Student: How does a nanobody grip a surface that mixes greasy side chains, charged groups and exposed backbone? The target is a tRNA-binding domain-containing protein from Dellaglioa, possibly just one domain of it.

Target sequence: MLISSYNLKNVGDTLMVVLREDVEQQSSELKNNVVRIFDGKSNMTLGFNFLKISEALPNLIGNGQVFLTENQVEKLNELIASAGFDDKLVLDEDPKFVVGYVAESTEHPDSDHLHVTKIQVNNNEMLDIVCGAPNIEQGQLVVVAKVGAMMPTGAIIWPGKLRGIESYGMVSSAQELGIPNAPTAHGILVLDDKTNHVGDAFDFEKVARLFA

Starting nanobody: EVQLVESGGGLVQAGDSLRLSCTASGRIDDSYAMAWFRQAPGKEREFVSVIRWVDGFTDYADSVRGRFSISADSAKNTVYLQMNSLKPEDTAVYYCAVGLSSYSPIYRRRGWYQHWGQGTQVTVSS

Co-folded model of the target and the binder:
């Protein structure tokens, strides 16, 4: 997992990389222009901030989330190693917003508003996801934000628990996906099965044109 | 832009009840949810409760479920947190927040919410 953001105008010349969820006791260590962020208890690396990154990646452009190339990740690993850190970043090309098939949907034992679902995504993976949308139903094609997805709000999807049941993703509404002119009512976005296939990377521009 | 004002905090004894209020300065429509978070000394801000405007759905952190109740008065743009059977562990600054409604557990995450109040202190003595 490798979640990257860069916003020169509004944040400054720092590339922020998130590898793991924040923890209660975090520490940081600056060596050269590389800030390592880590769990103070376990010493597990949570992420990096690369200061003055335009000196090493002069073509980096962004106003929020950015998607690094293999060459850019190799350059970041050179910076990490030169700073004396042992970590090695791995490029993550797994799509985080995908078309999912709702294989199972059952009522949550402790709520009449929640459903416990099993949703097939890319690579034949089955995800357990808790969903509170009134329109969730077995047999639908839906938009899944997988663990590691960054929502339009900037929020990152992490594993969660809802009333004792684990949830490993988010079934998204059109509004949550930031789709312009999307309706404000009625739950999750359901995709038609003629132009959408299980495991496809979700196409934000295609769906935005439907509401235009 | 939305401004949020919390009130109703104070010092109480264990077992007492307290009611918090949070009023929004702008109209909150069906696309939004209002939440309570709290921050105890030395801890991260944690989820307490949420209410969605569109359907009145509520949820609670396990640590407060059955003791706390969230409600809304949409005519007043106000959300309430009724806190019963208070414990010393409930001592914290309580924050009101507004963000988009969600049908997923992401509404429990502080990073989901874009607008926050200044907080109100609740202290529970034994």
């Amino acid at each position: 997992m490798l979640i990257s953001s860069y916003n020169l105008k509004n944040v400054g010349d720092t590339l922020m990389v998130v590898l793991r969820e924040d923890v209660e006791q975090q520490s940081s260590e600056l060596k050269n222009n590389v800030v390592r962020i880590f769990d103070g208890k376990s010493n597990m690396t949570l992420g990096f901030n690369f200061l003055k990154i335009s000196e090493a990646l002069p073509n980096l452009i962004g106003n929020g989330q950015v998607f690094l190339t293999e060459n850019q990740v190799e350059k970041l690993n050179e910076l990490i190693a030169s700073a004396g850190f042992d970590d090695k970043l791995v490029l993550d090309e797994d799509p985080k917003f995908v078309v999912g098939y709702v294989a199972e949907s059952t009522e949550h034992p402790d709520s009449d508003h929640l459903h416990v679902t099993k949703i097939q995504v890319n690579n034949n993976e089955m995800l357990d996801i808790v969903c509170g949308a009134p329109n969730i139903e077995q047999g639908q094609l839906v938009v899944v934000a997988k663990v590691g997805a960054m929502m339009p709000t900037g929020a990152i999807i992490w594993p969660g628990k809802l009333r004792g049941i684990e949830s490993y993703g988010m079934v998204s509404s059109a509004q949550e996906l930031g789709i312009p002119n999307a309706p404000t009512a009625h739950g999750i976005l359901v995709l038609d099965d003629k132009t959408n296939h299980v495991g496809d990377a979700f196409d934000f521009e295609k769906v935005a044109r439907l509401f235009a | 832009e939305v401004q949020l004002v919390e009130s109703g905090g104070g010092l109480v004894q264990a077992g007492d009840s307290l009611r918090l209020s949070c009023t929004a300065s702008g109209r909150i429509d069906d696309s939004y949810a209002m939440a309570w978070f709290r921050q105890a000394p030395g801890k991260e801000r944690e989820f307490v409760s949420v209410i969605r405007w569109v359907d009145g759905f509520t949820d609670y952190a396990d640590s407060v479920r059955g003791r706390f109740s969230i409600s809304a008065d949409s005519a007043k743009n106000t959300v309430y947190l009724q806190m019963n059977s208070l414990k010393p562990e409930d001592t914290a600054v309580y924050y009101c927040a507004v963000g988009l409604s969600s049908y997923s557990p992401i509404y429990r995450r502080r990073g989901w919410y874009q607008h926050w109040g200044q907080g109100t202190q609740v202290t529970v003595s034994s």

Tutor: It has to cover the greasy parts while giving partners to the polar groups it buries. All structures and outcomes here are computed, and none has been checked by experiment. Numbering runs sequentially along each chain, without an antibody scheme.

Student: The starting design is the current lead. What affinity change is expected for Phe57→Tyr + Ser102→Asp?

Tutor: A large predicted decrease, with no reliable pose. In the lead, Phe57 of CDR2 rests on the target's His113, and Ser102 of CDR3 hydrogen-bonds to the target's Glu176. Aspartate might repel that glutamate, but either substitution could be responsible.

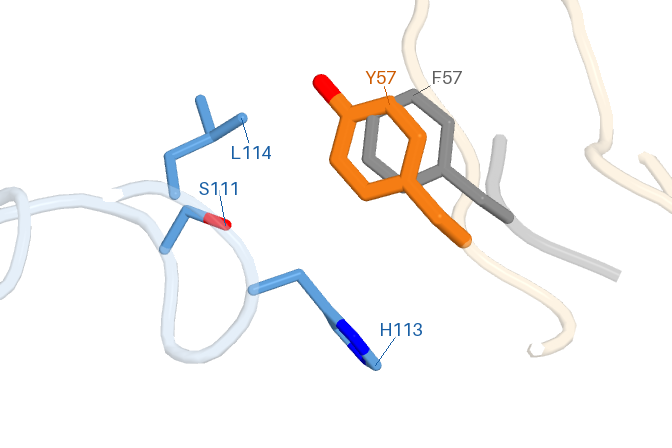
Phe57→Tyr near the target's Ser111, His113 and Leu114, with the old side chain gray, the new one orange and target residues blue. Only one of the repeated predictions is pictured each time, with dashes for its possible hydrogen bonds; a bond that most other predictions lack is treated as absent in the text.

Student: Does Tyr103→Pro + Pro105→Lys enhance predicted affinity over the current lead?

Tutor: No, it is greatly diminished, and the placement is uncertain. In CDR3, Pro105 touches the target's Leu162, while Tyr103 lies against target residues Gly132, Ala133, Pro134 and Gly187, pairing backbone to backbone with Gly132. Proline lacks both the aromatic ring and a backbone NH, though its effect can't be separated from the lysine's.

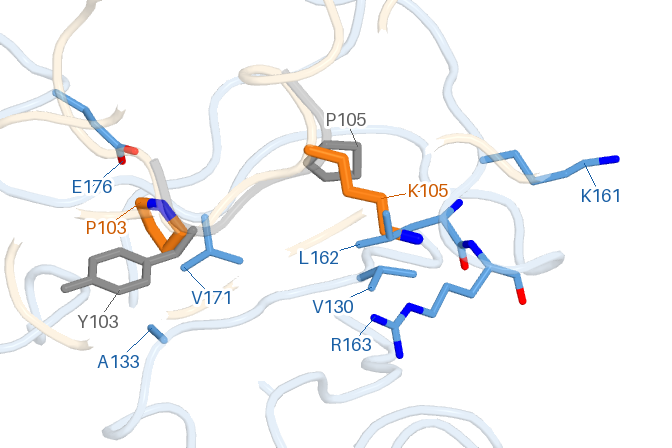
Tyr103→Pro + Pro105→Lys laid onto the earlier pose, near the target's Ala133, Leu162 and Glu176.

Student: Which way does predicted affinity move with Val54→Ile + Arg110→Ser?

Tutor: Upward, and both carry forward. Val54 in CDR2 has no steady contact, whereas the longer isoleucine reaches the target's His186. Position 110 in CDR3 makes no lasting contact with either side chain. The added packing is a plausible cause, but the round isolates neither substitution.

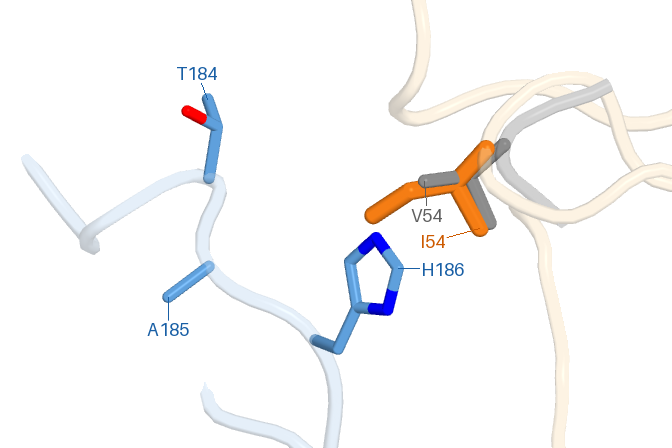
Val54→Ile beside the target's Thr184, Ala185 and His186.

Student: Consider Tyr103→Phe. Does it raise, lower or preserve modelled binding?

Tutor: It lowers it sharply. The ring keeps its packing and the backbone still pairs with the target's Gly132, but the hydrogen bond to the backbone of the target's Gly187 disappears. Added contacts with the target's His186 and Glu176 don't compensate, which suggests that the hydroxyl is an important anchor.

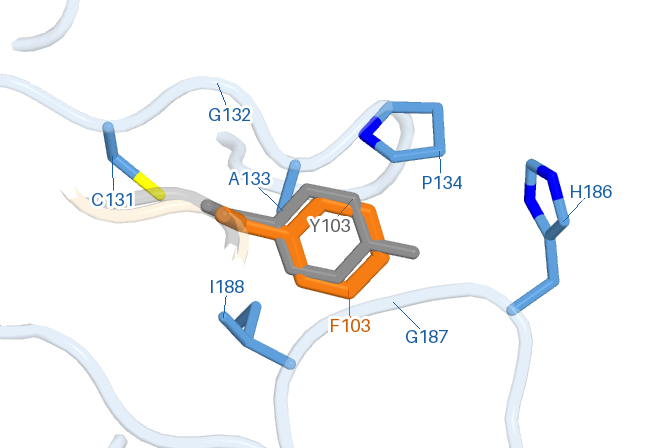
Tyr103→Phe among the target's Gly132, Pro134, His186 and Gly187.

Student: Does Pro105→Ala loosen the predicted hold on the target?

Tutor: No, it is about the same, and the lead keeps proline. Alanine still meets the target's Leu162 and also touches its Gly160, while the binder's Tyr107 settles against Leu162. Another small, nonpolar side chain apparently serves here, even without proline's ring.

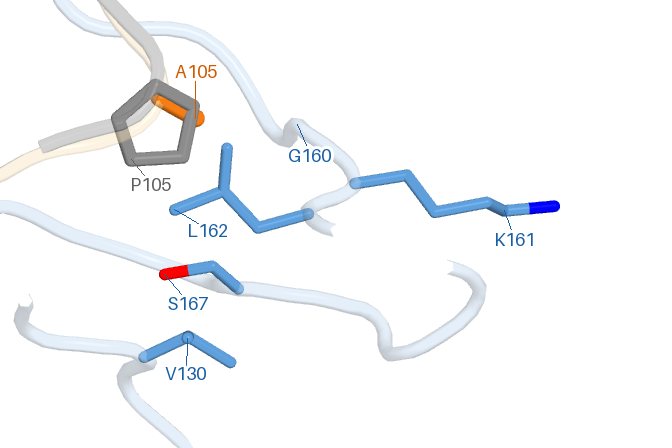
Pro105→Ala near the target's Gly160 and Leu162.

Student: What happens to predicted affinity when Gly111→Ser is introduced?

Tutor: It rises, and serine joins the lead. Both residues only graze the target's Ala155, so contacts don't explain the gain. Serine allows fewer backbone conformations than glycine and might steady CDR3.

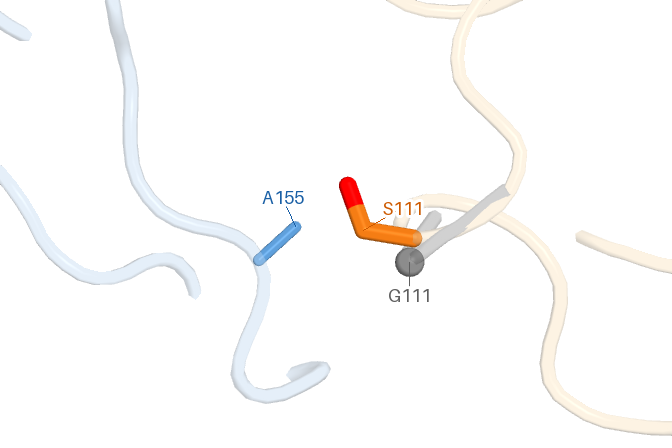
Gly111→Ser beside the target's Ala155.

Student: What change in affinity is expected from Ser102→Tyr + Pro105→Phe?

Tutor: A steep predicted drop, without a trustworthy pose. Aromatic rings replace the small binder residues that meet the target's Glu176 and Leu162. Crowding is plausible at either position.

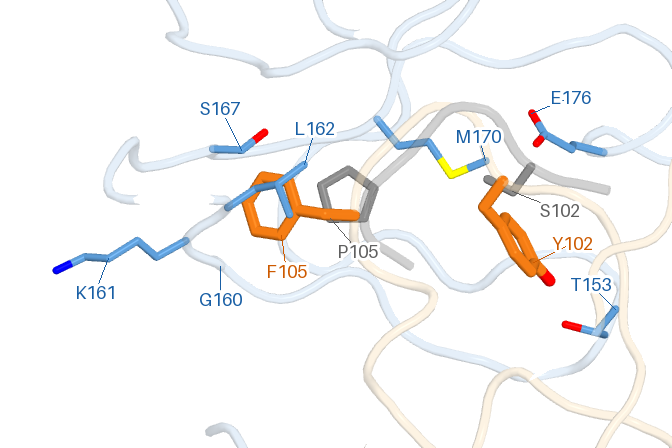
Ser102→Tyr + Pro105→Phe near the target's Leu162, Met170 and Glu176.

Student: Is Pro105→Arg predicted to bind better than the current lead?

Tutor: No, far worse, and the model can't settle on a placement. A long, charged side chain replaces proline against the target's Leu162. Since alanine is tolerated, size or charge is a likelier problem than losing the ring. That also fits the paired rounds containing lysine and phenylalanine here.

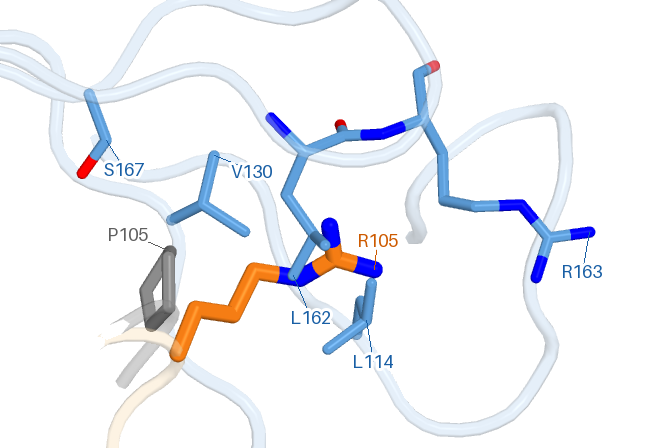
Pro105→Arg laid onto the earlier pose, near the target's Val130, Leu162 and Arg163.

Student: In which direction does computed affinity go with Tyr103→Thr + Trp112→His?

Tutor: Far downward, with no dependable pose. Threonine has a hydroxyl but is probably too short to reach the target's Gly187 as tyrosine does. Trp112 in CDR3 covers the target's Met151, Ala155 and Glu176, and histidine offers less nonpolar surface. Both losses could contribute.

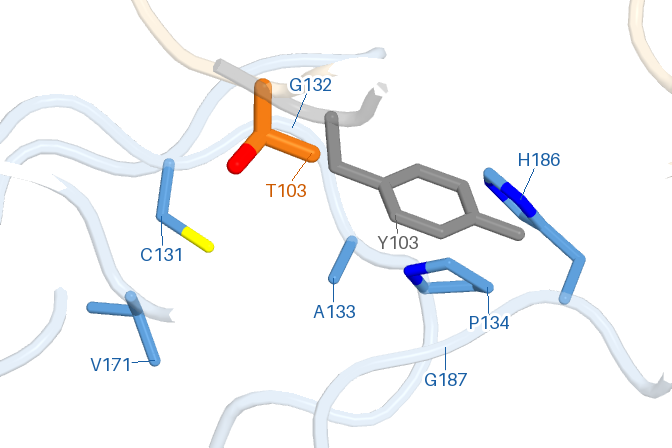
Tyr103→Thr near the target's Gly132, Pro134 and Gly187.

Student: Take Ser31→Lys + Ser104→Leu. Is predicted binding raised, lowered or preserved?

Tutor: Lowered greatly, and the docking is unresolved. Ser31 in CDR1 only brushes the target's Gln175, while Ser104 in CDR3 sits against the target's Met170. Leucine suits methionine chemically but may lack room, and the lysine can't be ruled out.

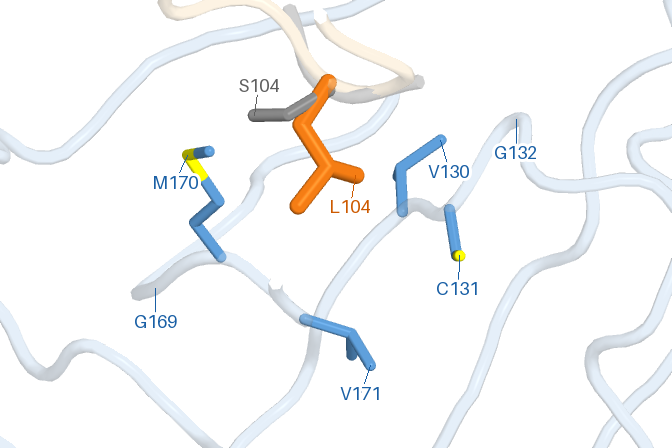
Ser104→Leu near the target's Val130, Cys131 and Met170.

Student: Does Ser102→Ala weaken the modelled grip?

Tutor: Yes, severely. Serine's hydrogen bond to the target's Glu176 is gone, and alanine makes only glancing contact with that residue and the target's Met170. The backbone of the binder's Tyr103 bonds to Glu176, to no avail. Alanine adds no bulk, so the missing hydroxyl is the likely cause.

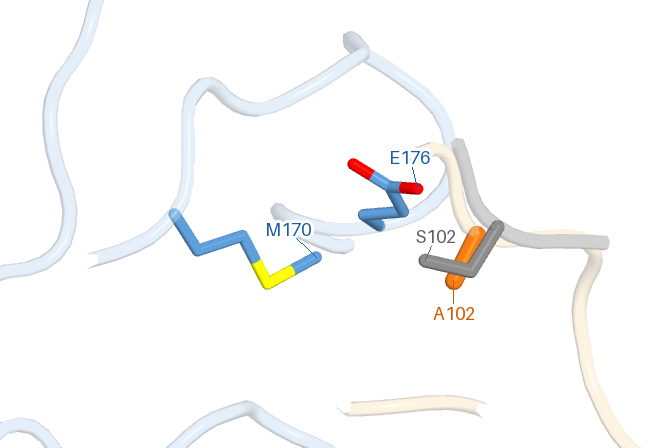
Ser102→Ala beside the target's Met170 and Glu176.

Student: What becomes of predicted affinity with Leu100→Asn + Ser102→Asp?

Tutor: It falls a long way, leaving no credible pose. Leu100 in CDR3 only skims the target's Thr153, Gln175 and Glu176, while aspartate again replaces a donor to Glu176 with a like charge. Neither substitution is isolated, but all the variants at 102 fit a preference for a small hydrogen-bond donor.

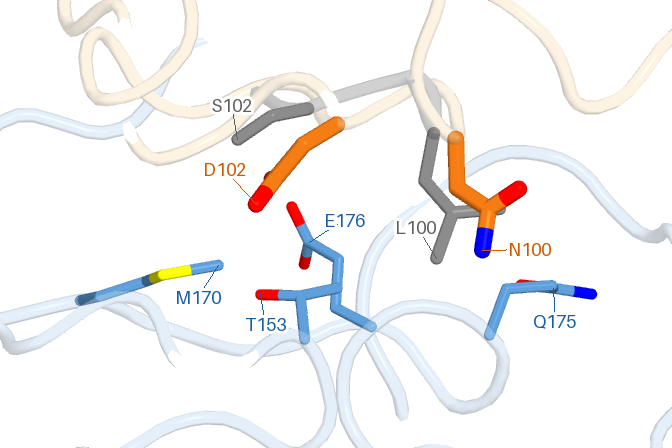
Leu100→Asn + Ser102→Asp laid onto the earlier pose, near the target's Thr153, Gln175 and Glu176.

Student: What is the expected affinity change for Phe57→Ser + Ser111→Arg?

Tutor: A large predicted decrease, with a shifted pose. Position 57 loses its light touch on the target's His113. Arg111, where serine grazed the target's Ala155, forms a salt bridge with target Asp22 and hydrogen bonds with target Arg20, Leu46 and Asn49. Meanwhile the binder's Tyr103 loses its bond to the target's Gly187. The new contacts seem a poor trade for that anchor, whichever substitution drives the shift.

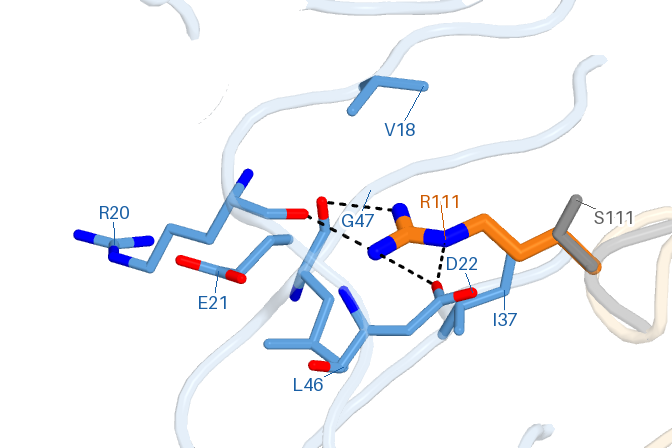
Ser111→Arg, with the old binder laid onto the new pose, near the target's Arg20, Asp22 and Leu46.

Student: Does Arg108→Leu show enhanced predicted affinity over the current lead?

Tutor: Yes, enhanced, so it is kept. Arg108 in CDR3 leans on the target's Leu162, whereas leucine only brushes that residue and the target's Lys161. Elsewhere, the binder's Gln114 gains packing on the target's Thr153. Removing a positive charge near the target's Lys161 and Arg163 may help, but that is an inference.

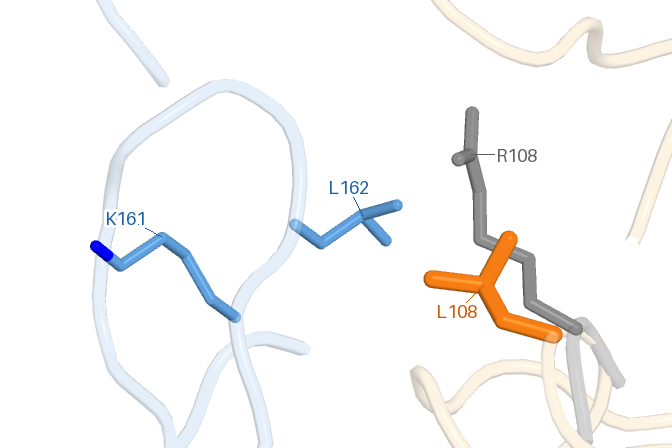
Arg108→Leu beside the target's Lys161 and Leu162.

Student: Where does modelled affinity move with Ser101→Asp + Tyr103→Gly?

Tutor: Steeply downward. Position 101 in CDR3 stays at the fringe of the target's Glu176, now with a like charge. Glycine keeps the backbone pairing with target Gly132 but loses tyrosine's packing and its bonds to target His186 and Gly187. The binder's Ser102 also lets go of Glu176. New bonds from the binder's Arg52 and Asp55, to target Gly132 and His113 respectively, don't make up the difference. Losing tyrosine probably matters, though aspartate may contribute.

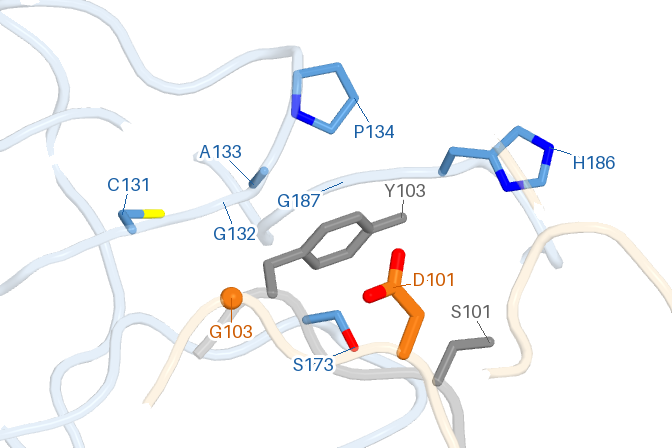
Ser101→Asp + Tyr103→Gly near the target's Gly132, Ser173, His186 and Gly187.

Student: Consider Arg109→Phe. Does predicted binding rise, fall or hold?

Tutor: It falls heavily. Arg109 in CDR3 forms a salt bridge with the target's Glu21, lies against its Trp158 and hydrogen-bonds to the backbone of its Pro159. Phenylalanine merely skims target Glu21 and Gly160. This spot appears to need arginine's charge and hydrogen-bond donors, which the ring can't supply.

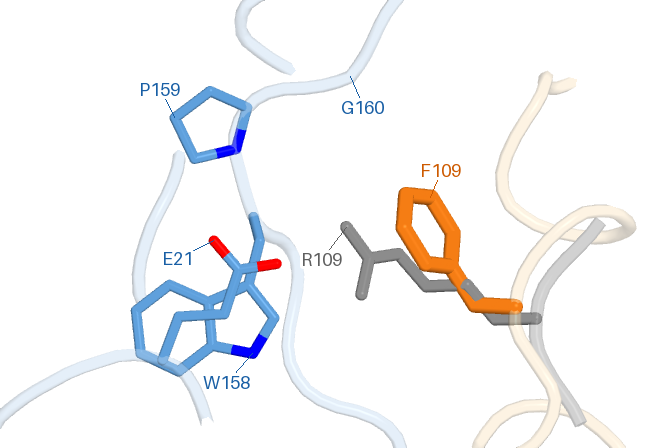
Arg109→Phe near the target's Glu21, Trp158 and Pro159.

Student: Does Tyr107→Ile reduce the predicted hold?

Tutor: No, it is essentially unaffected, and tyrosine stays in the lead. This CDR3 position loses its contact with the target's Leu162, and the binder's Gln114 leaves target Thr153, while the backbone of the binder's Thr58 gains a bond to target Arg163. The tyrosine's contact seems dispensable, or else is offset.

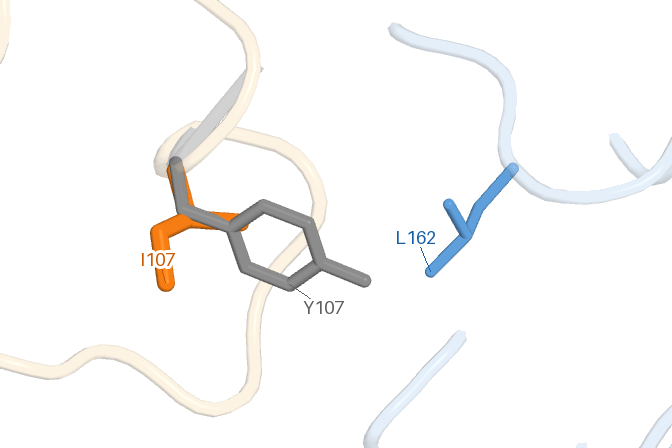
Tyr107→Ile near the target's Leu162.

Student: What happens to computed affinity with Asp55→Tyr?

Tutor: It drops sharply and the pose moves. Asp55 in CDR2 nestles against the target's His186 and hydrogen-bonds to it, while tyrosine lies on the target's Ala185 instead. The binder's Asp62 gains a salt bridge to target Arg163, but its Glu44 nears the like-charged target Glu24, and CDR3 loses packing on target Trp158, Leu162 and Ser167. A short polar partner seems to suit the histidine better.

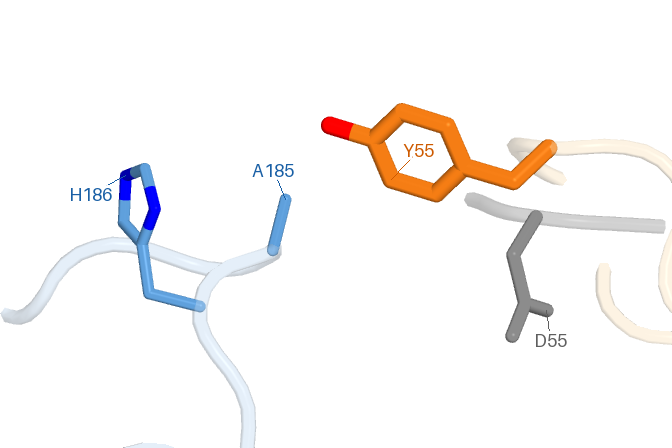
Asp55→Tyr beside the target's Ala185 and His186.

Student: Which design is best overall?

Tutor: The one carrying Val54→Ile + Arg108→Leu + Arg110→Ser + Gly111→Ser. It is predicted to bind far better than the start, with a confidently modelled interface.

Final sequence: EVQLVESGGGLVQAGDSLRLSCTASGRIDDSYAMAWFRQAPGKEREFVSVIRWIDGFTDYADSVRGRFSISADSAKNTVYLQMNSLKPEDTAVYYCAVGLSSYSPIYLRSSWYQHWGQGTQVTVSS

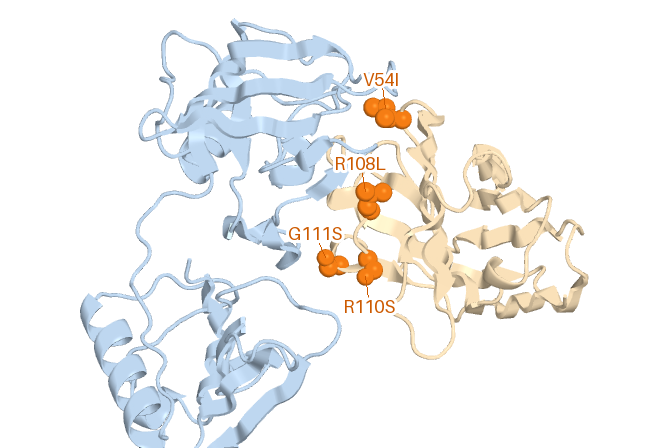
The final complex, with the target pale blue, the binder pale orange and side chains that differ from the start as orange spheres.

Student: So what does this target want from a binder?

Tutor: The predictions favor an interface carried mainly by CDR3. They favor serine at 102 to bond with the target's Glu176, tyrosine at 103 with its ring on the target's Gly132 to Pro134 and its hydroxyl reaching His186 and Gly187, and arginine at 109 for the target's Glu21 and Pro159 backbone. Position 105 does best small and nonpolar against the target's Leu162. In CDR2, aspartate at 55 partners the target's His186.

Around that core, they favor leucine at 108, serine at 111, and Ile54 together with Ser110, while 107 tolerates isoleucine. The binder's Phe57, Ser104 and Trp112 also touch the target, but change only in pairs, so their individual worth is uncertain. The predictions argue against removing the hydroxyls at 102 and 103 or the arginine at 109, putting long or bulky side chains at 55 or 105, and probably placing an acid beside the target's Glu176.